# Mutational analysis of a nanobody against the molybdopterin synthase sulfur carrier subunit

The target, the molybdopterin synthase sulfur carrier subunit from Alphaproteobacteria, has the sequence: MNLKYFAWIAEIIDKREESLEIPSGIETIGQLIDYLSSIDEAYKKAFEKRKSIKFAVNRVLVNENELISKADEVAFFPPMTGG

The starting binder, a nanobody of 126 residues, has the sequence: QVQLVESGGGSVQAGGSLRLSCAASGNTSTIFQYGWFRQAPGKEREGVAALITEDGSTYYADSVKGRFTVSLDNAKNTVYLQMNSLKPEDTALYYCAAYAERDDDDDDDPGGTDYWGQGTQVTVSA

Modelled complex:
């Protein structure tokens, strides 16, 4: 799985892109976030603000309940809901 | 401060194409993300497309992927939304948005400041 991080998210994680092997049982973006938050304090810090993060799977805007697979690209970036 | 002005809206028959423009002015070098949103009558505003200025990456709502293309002309500070194969359900008021970095060190707000245009109407008739 390819992961992309943008803006302040990438700054907190100190990565812009990485490849990650997903443990079995991780099926949604929400579960992926929980997993990442469990393995490193940088991810935990970045995802404390997960309500302020938007997600995409293979360049399609999605929510936390979206199903993911090992071959997917998952992107994390700032919200587009202002106003 | 950033100002955004949309143009290019209008009426078109289903299957037609339109190109929206969003001219950005002011402190445009602070913008790290552009977006297009739309709101149909009686519905909530929804995200349509996003462009990340850092690397030019683009993202789309599932309902428009393959039909709409967002692009940026840095020299003109203008964002475009090319809309092809238009359908009646694409009828909406379309807004351009920009997310810019904060100018100072205020730690209370981890994101940026967002700016919005006034919107441009797109009407697609059957």
């Amino acid at each position: 799985m390819n992961l992309k991080y943008f803006a302040w998210i990438a700054e907190i994680i100190d990565k812009r892109e990485e490849s990650l092997e997903i443990p079995s049982g991780i099926e949604t973006i929400g579960q992926l976030i929980d997993y990442l938050s469990s393995i490193d304090e940088a991810y935990k810090k970045a995802f404390e603000k997960r309500k302020s993060i938007k997600f995409a799977v293979n360049r399609v805007l999605v929510n936390e309940n979206e199903l993911i697979s090992k071959a997917d690209e998952v992107a994390f970036f700032p919200p587009m809901t202002g106003g | 401060q950033v100002q955004l002005v949309e143009s290019g809206g209008g009426s078109v028959q289903a299957g037609g194409s339109l190109r929206l423009s969003c001219a950005a002015s002011g402190n445009t070098s602070t913008i790290f993300q552009y977006g297009w949103f739309r709101q149909a009558p009686g519905k909530e505003r929804e995200g349509v497309a996003a462009l990340i200025t850092e690397d030019g990456s683009t993202y789309y709502a599932d309902s428009v992927k393959g039909r709409f293309t967002v692009s940026l002309d840095n020299a003109k500070n203008t964002v475009y939304l090319q809309m092809n194969s238009l359908k009646p359900e694409d009828t909406a008021l379309y807004y351009c948005a920009a997310y810019a970095e904060r100018d100072d060190d205020d730690d209370d707000d981890p994101g940026g400041t967002d700016y919005w245009g006034q919107g441009t109407q797109v009407t697609v008739s059957a």

The site combines the target's strand residues F6, A56, A75 and F77, its loop from N58 to L61, and its C-terminal tail from P78 to G83. Initially, the binder's CDR2 covers the strands and reaches target R16, the adjoining framework follows the loop, and residues from CDR1, CDR3 and the framework surround the tail. Numbering is sequential along each chain and follows no antibody scheme.

All structures and binding outcomes described here are computed rather than measured. Each step mutates the template, the best design so far, and is compared with it.

## The CDR2 face and the rim at target W8

In step 1, with E54S+Y59K+Y99E+D114T applied, predicted binding is greatly reduced. The variant has no reliable modelled position, so only the old contacts are informative. Binder Y59 lies against target A56, R59, L61, A75 and F77, a largely apolar patch, and binder E54 forms a salt bridge with target R16. In CDR3, Y99 and D114 touch the target's tail. Lysine at 59 would replace a broad ring with a positive charge beside an arginine, a plausible liability that cannot be separated from the other mutations.

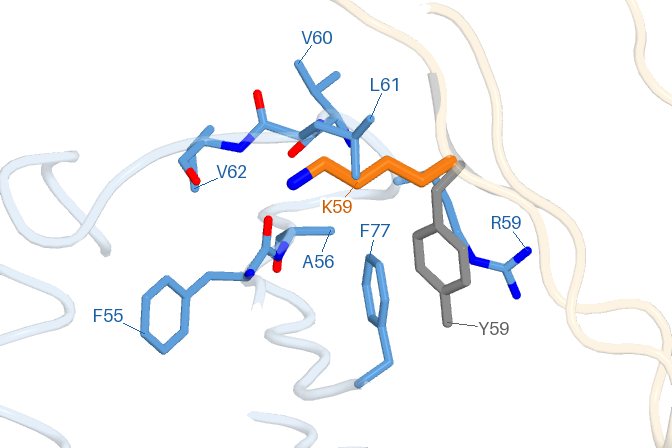
Y59K, overlaid on the template's pose, is shown with the old side chain in gray, the new in orange and target residues including A56, R59, L61 and F77 in blue. These views use one predicted model apiece and draw its polar contacts as dashes; only those that persist from model to model count as bonds in the text.

Step 2 tests G35W+I52T+Y59K+G111Q, and computed affinity falls far below the template's. Again the binder cannot be placed with confidence. Besides losing Y59, it exchanges I52, which rests on target F6 and F77, for a smaller, more polar residue. Binder G35 and G111, which only graze target M80 and W8 respectively, acquire side chains that may not fit. Lost hydrophobic cover and crowding could both contribute.

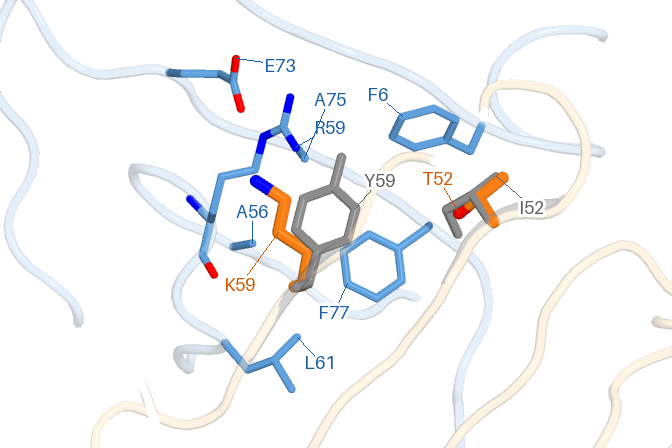
Y59K and I52T are overlaid on the template's pose near target F6, R59, L61 and F77.

In step 3, P110N is predicted to make the binder neither appreciably better nor worse, and it is not kept. This CDR3 proline only brushes target W8 and K49, whereas asparagine settles against W8. Closer contact at this helical rim apparently adds little by itself.

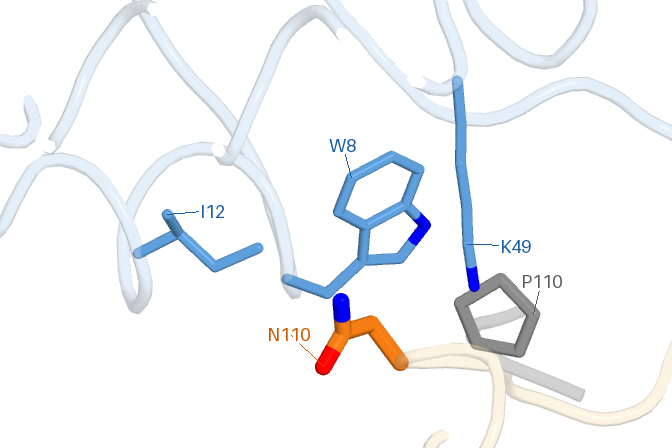
P110N is shown beside target W8, I12 and K49.

Step 4 introduces Q33N+G35S+Y59H+D114G, and the result is a steep decline in predicted binding. No dependable pose emerges. Binder Q33, in CDR1, is shortened where it meets target M80, nearby G35 gains a hydroxyl-bearing side chain, and D114 loses its side chain beside target G82. Histidine preserves a ring at binder position 59, but a smaller and more polar one. All the replacements of Y59 so far accompany large losses, which suggests that it matters, although none is tested alone.

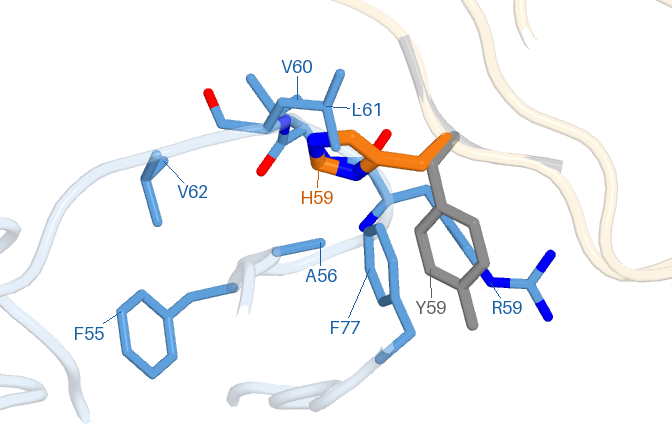
Y59H is overlaid on the template's pose among target A56, R59, L61 and F77.

## The target's tail and its surroundings

With Y99K applied in step 5, predicted binding is greatly enhanced, and the variant becomes the template. The CDR3 tyrosine lies against target P79 and M80. Lysine instead runs along P78 and M80 and hydrogen-bonds to the backbone of P79. A flexible chain ending in an amine plausibly suits a tail whose prolines offer both apolar surface and backbone carbonyls. Elsewhere, binder D55 gains a salt bridge with target K4 and binder W116 reaches target T81, while binder F32 leaves target P78. The gain belongs to this single mutation, though part of it may be indirect.

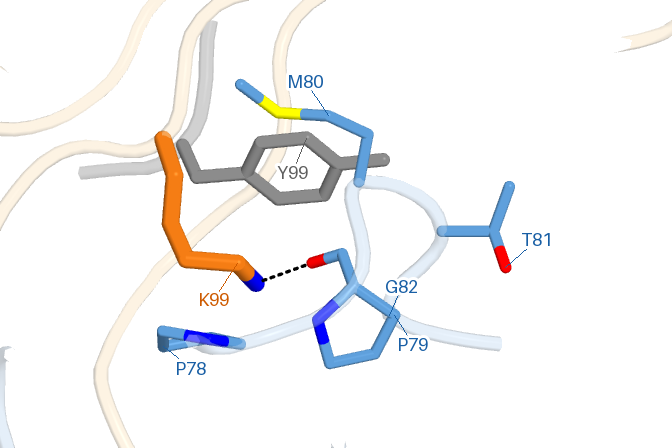
Y99K is shown with target P78, P79, M80, T81 and G82.

The variant of step 6, S57L+D114V, has a much lower predicted affinity than the template. Its placement is uncertain, but both mutations put apolar side chains at hydrogen-bonding positions. In the template, S57 in CDR2 bonds to target K4, while D114 in CDR3 touches target M80 and bonds to the backbone of T81. Branched hydrophobic groups may crowd these partners or leave them unsatisfied.

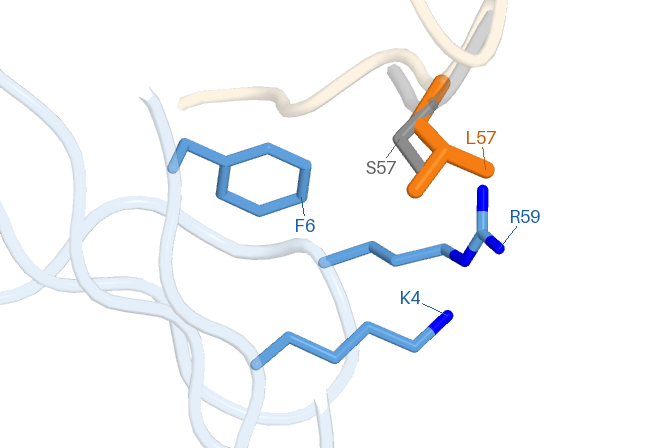
S57L is shown near target K4, F6 and R59.

In step 7, K99D+P110F is expected to make the nanobody bind far worse. Aspartate at 99 still touches target M80 but loses the P78 contact and the P79 hydrogen bond, as might be anticipated for a short acid with no side-chain donor. Binder D114 also loses its bond to target T81. At the rim, binder F110 gives up target K49, lies against W8 and I12, and makes a backbone hydrogen bond to W8, which evidently does not offset the losses.

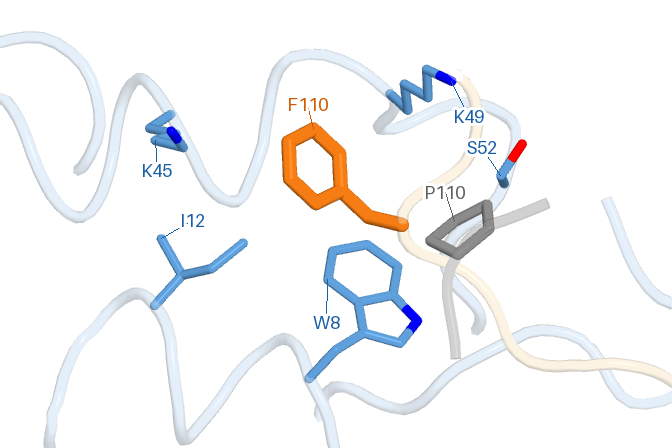
P110F is shown with target W8, I12, K45 and K49.

## The CDR2 tip at target K4 and R16

Introducing E54D+A98S in step 8 brings a decline in predicted binding. Binder D54 retains the salt bridge with target R16 but, being one methylene shorter, loses the close packing of glutamate. Binder position 98 remains at the margin of target M80. The contacts therefore point to the shortened acid, although serine could also affect the base of CDR3.

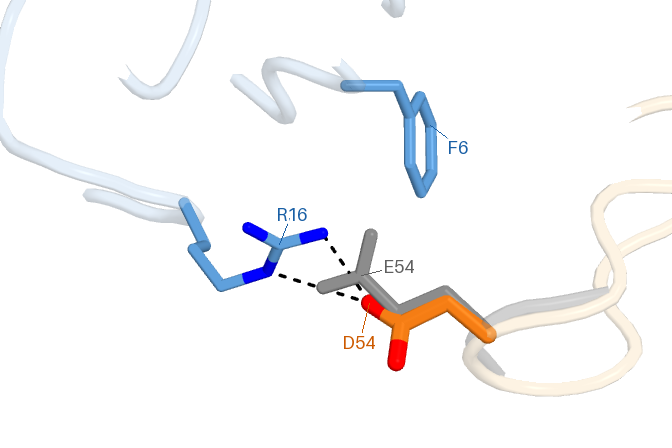
E54D is shown beside target F6 and R16.

With A50V+E54D+D55N+S57T applied in step 9, modelled binding is reduced. Within this altered CDR2, V50 gains contact with target L61 and F77, while D54 again keeps only its salt bridge. Neutral N55 loses the salt bridge with target K4 and most of its contact with F6. Binder T57 leans on target R59 in place of serine's bond to K4. The added hydrophobic contact seems insufficient to repay the interactions lost at K4 and R16.

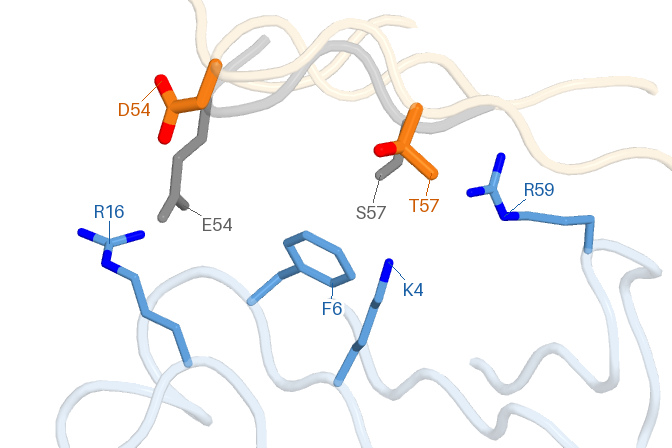
E54D and S57T are shown with target K4, F6, R16 and R59.

## CDR3 between the tail and the helical rim

Step 10 tests A50S+S57A+D109Y+D114A, and predicted affinity drops sharply relative to the template. No trustworthy complex is obtained. Alanines at binder positions 57 and 114 cannot supply side-chain hydrogen bonds to target K4 and T81, and serine at 50 adds polarity near target F77. Binder D109 has no persistent contact to lose, though tyrosine adds considerable bulk. The loss cannot be assigned to any one mutation.

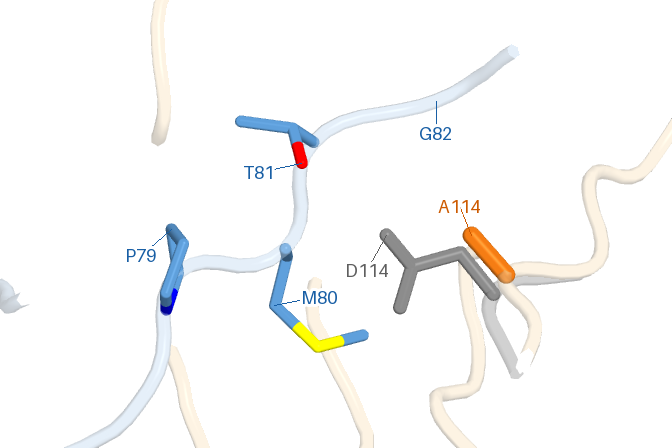
D114A is shown near target P79, M80, T81 and G82.

In step 11, K99Y+P110D makes the nanobody bind much worse in the prediction. The restored tyrosine touches target P78 and M80 but lacks lysine's hydrogen bond to P79. Binder D110 loses proline's contact with target K49 and only skims W8, although binder D109 gains a backbone hydrogen bond to K49. Read alongside step 5, the result suggests that losing K99 is the main cost.

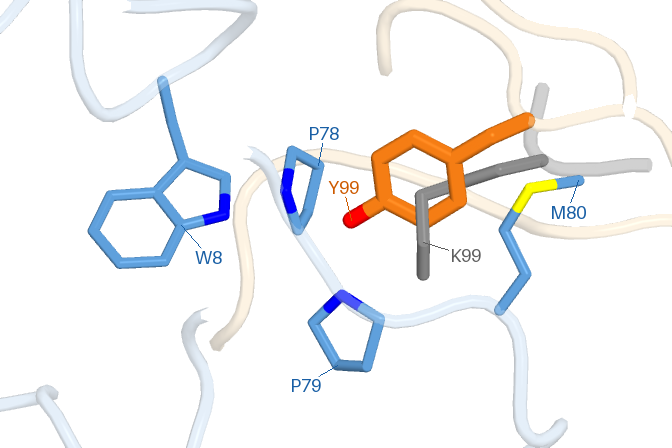
K99Y is shown with target W8, P78, P79 and M80.

Step 12 introduces F32L+E101K+P110D+D114A and yields an improvement in predicted binding, so all four mutations enter the template. The contacts do not explain the gain. Binder L32 loses phenylalanine's contact with target A7, position 101 has no lasting contact before or after, and D110 largely withdraws from target W8 and K49. Binder A114 stays against target M80 without the bond to T81. Binder K99 and W116 also lose contact with target P78 and T81, respectively. A less negative CDR3 might adopt a more favorable conformation, but that is conjecture. P110D and D114A, each previously part of a poorer variant, are at least tolerable in this combination.

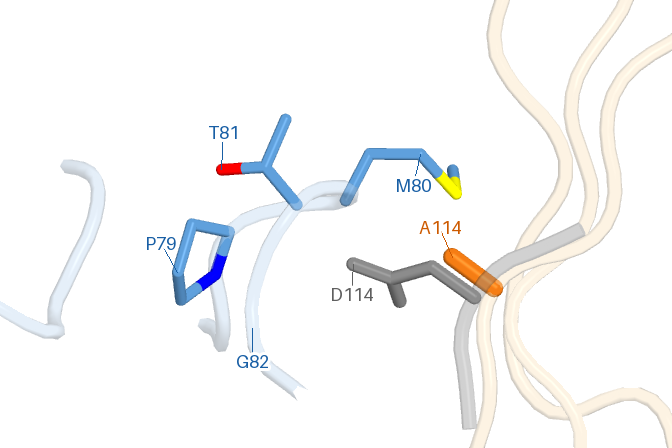
D114A is shown against target P79, M80, T81 and G82.

With S29F+K99Y+K101F+A114D applied in step 13, computed binding is strongly reduced. Binder positions 29 and 101 make no consistent contact with either residue. Binder D114 trades alanine's contact with target M80 for hydrogen bonds to the backbone of T81 and G82, and binder D55 slips off target F6. Tyrosine at 99 touches target P78 and M80 but again forfeits the P79 bond. New bonds farther along the tail apparently do not substitute for lysine.

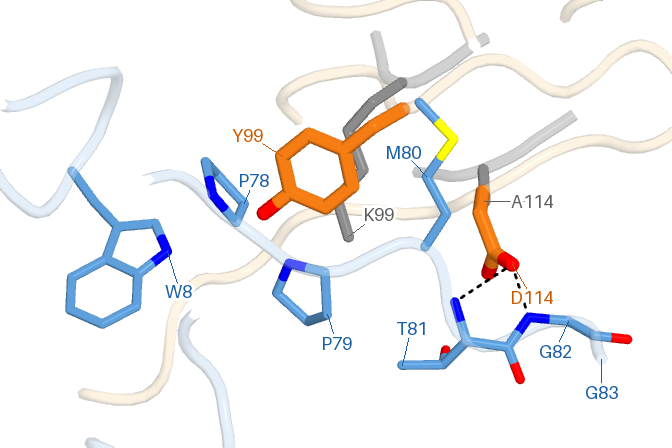
K99Y and A114D are shown with target W8 and the tail from P78 to G83.

The variant of step 14, Q33W+A98I+D108M+D109Y, falls far below the template in predicted affinity. Binder M108 reaches target K45, and Y109 lies against target W8, I12 and K49 while hydrogen-bonding to E48 and the K45 backbone. These contacts replace D109's salt bridge with K49 and backbone bond to W8. Binder W33 covers target F77, P79 and M80 but loses glutamine's bond to the P78 backbone, and I98 remains peripheral. Although binder K99 and W116 gain tail contacts, binder Y59 loses target F77. The bulky residues may enlarge the interface at the expense of its polar pairings and central fit.

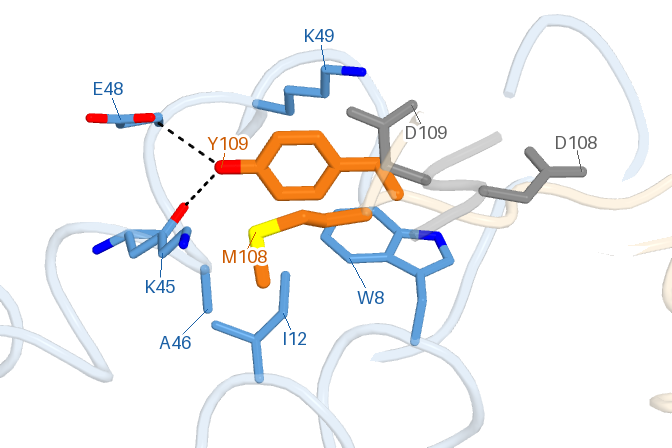
D109Y and D108M are shown with target W8, I12, K45, E48 and K49.

## CDR2 along the target's strands and loop

In step 15, D55Y is predicted to make the nanobody bind worse. Binder D55 forms a salt bridge with target K4 and rests against F6, whereas tyrosine does neither and only grazes R16. Binder S57 also loses its hydrogen bond to K4. Because the mutation stands alone, it supports the inference that a small acid here organizes the contacts around the target's lysine.

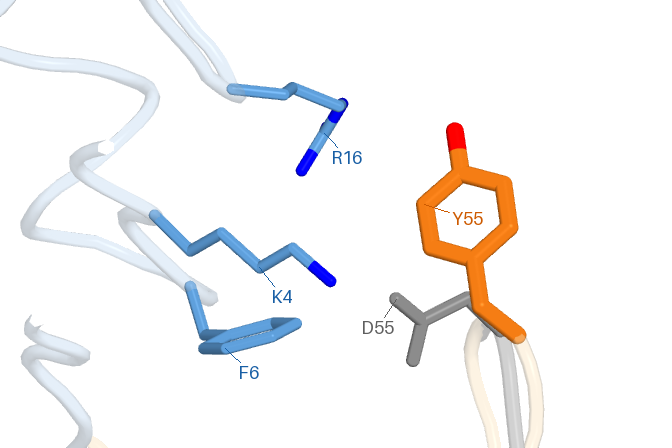
D55Y is shown with target K4, F6 and R16.

Introducing T58P+D110S in step 16 gives an improvement in predicted binding, and the variant becomes the template. Binder T58 scarcely meets target R59, whereas P58 makes a backbone hydrogen bond to it, perhaps because proline holds its own carbonyl in a suitable orientation. Binder position 110 moves from a faint contact with target W8 to faint contacts with G82 and G83. Binder K99 gains a bond to the backbone of target M80, and binder W116 regains target T81. Either mutation, or both, could be responsible.

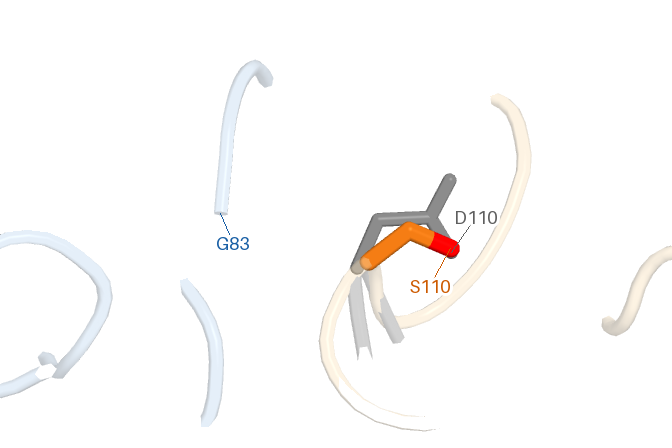
D110S is shown near target G83.

## The interface as a whole

The best design is that of step 16, which carries F32L+T58P+Y99K+E101K+P110S+D114A. It has a confidently modelled interface and is predicted to bind far better than the starting nanobody.

Its sequence is: QVQLVESGGGSVQAGGSLRLSCAASGNTSTILQYGWFRQAPGKEREGVAALITEDGSPYYADSVKGRFTVSLDNAKNTVYLQMNSLKPEDTALYYCAAKAKRDDDDDDDSGGTAYWGQGTQVTVSA

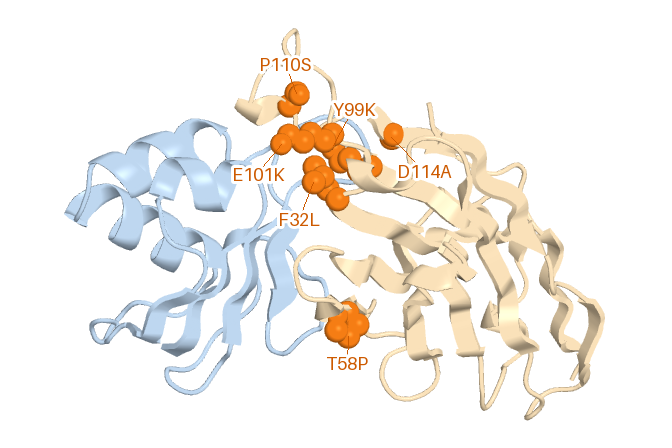
The final complex is shown with the target in pale blue, the binder in pale orange and the side chains that differ from the start as orange spheres.

The predictions most clearly favor lysine at binder position 99, a long, flexible donor that in the final design bonds to the backbone of target P79, M80 and G82. Around it, binder Q33, F37, A97, A114 and W116 enclose target M80, and Q33 also bonds to the backbone of target P78.

On the target's strands, the predictions favor retaining the binder's hydrophobic I52 and aromatic Y59, bordered by a glutamate at 54 for target R16 and an aspartate at 55 for target K4. Of these four positions, only 55 is tested in isolation. The target's loop is held through backbone hydrogen bonds from binder P58 and Y60, supported by framework residues D62 and K65.

The predictions disfavor tyrosine or aspartate at binder position 99, loss of the acid at 55, and combinations that replace Y59 or S57 or shorten E54. Position 110 is more permissive and accepts small polar residues, whereas every variant with an aromatic residue at 109 or 110 fares poorly, always alongside other mutations. Overall, the modelled target favors well-placed hydrogen bonds to its tail and an intact CDR2 face over added bulk at its helical rim.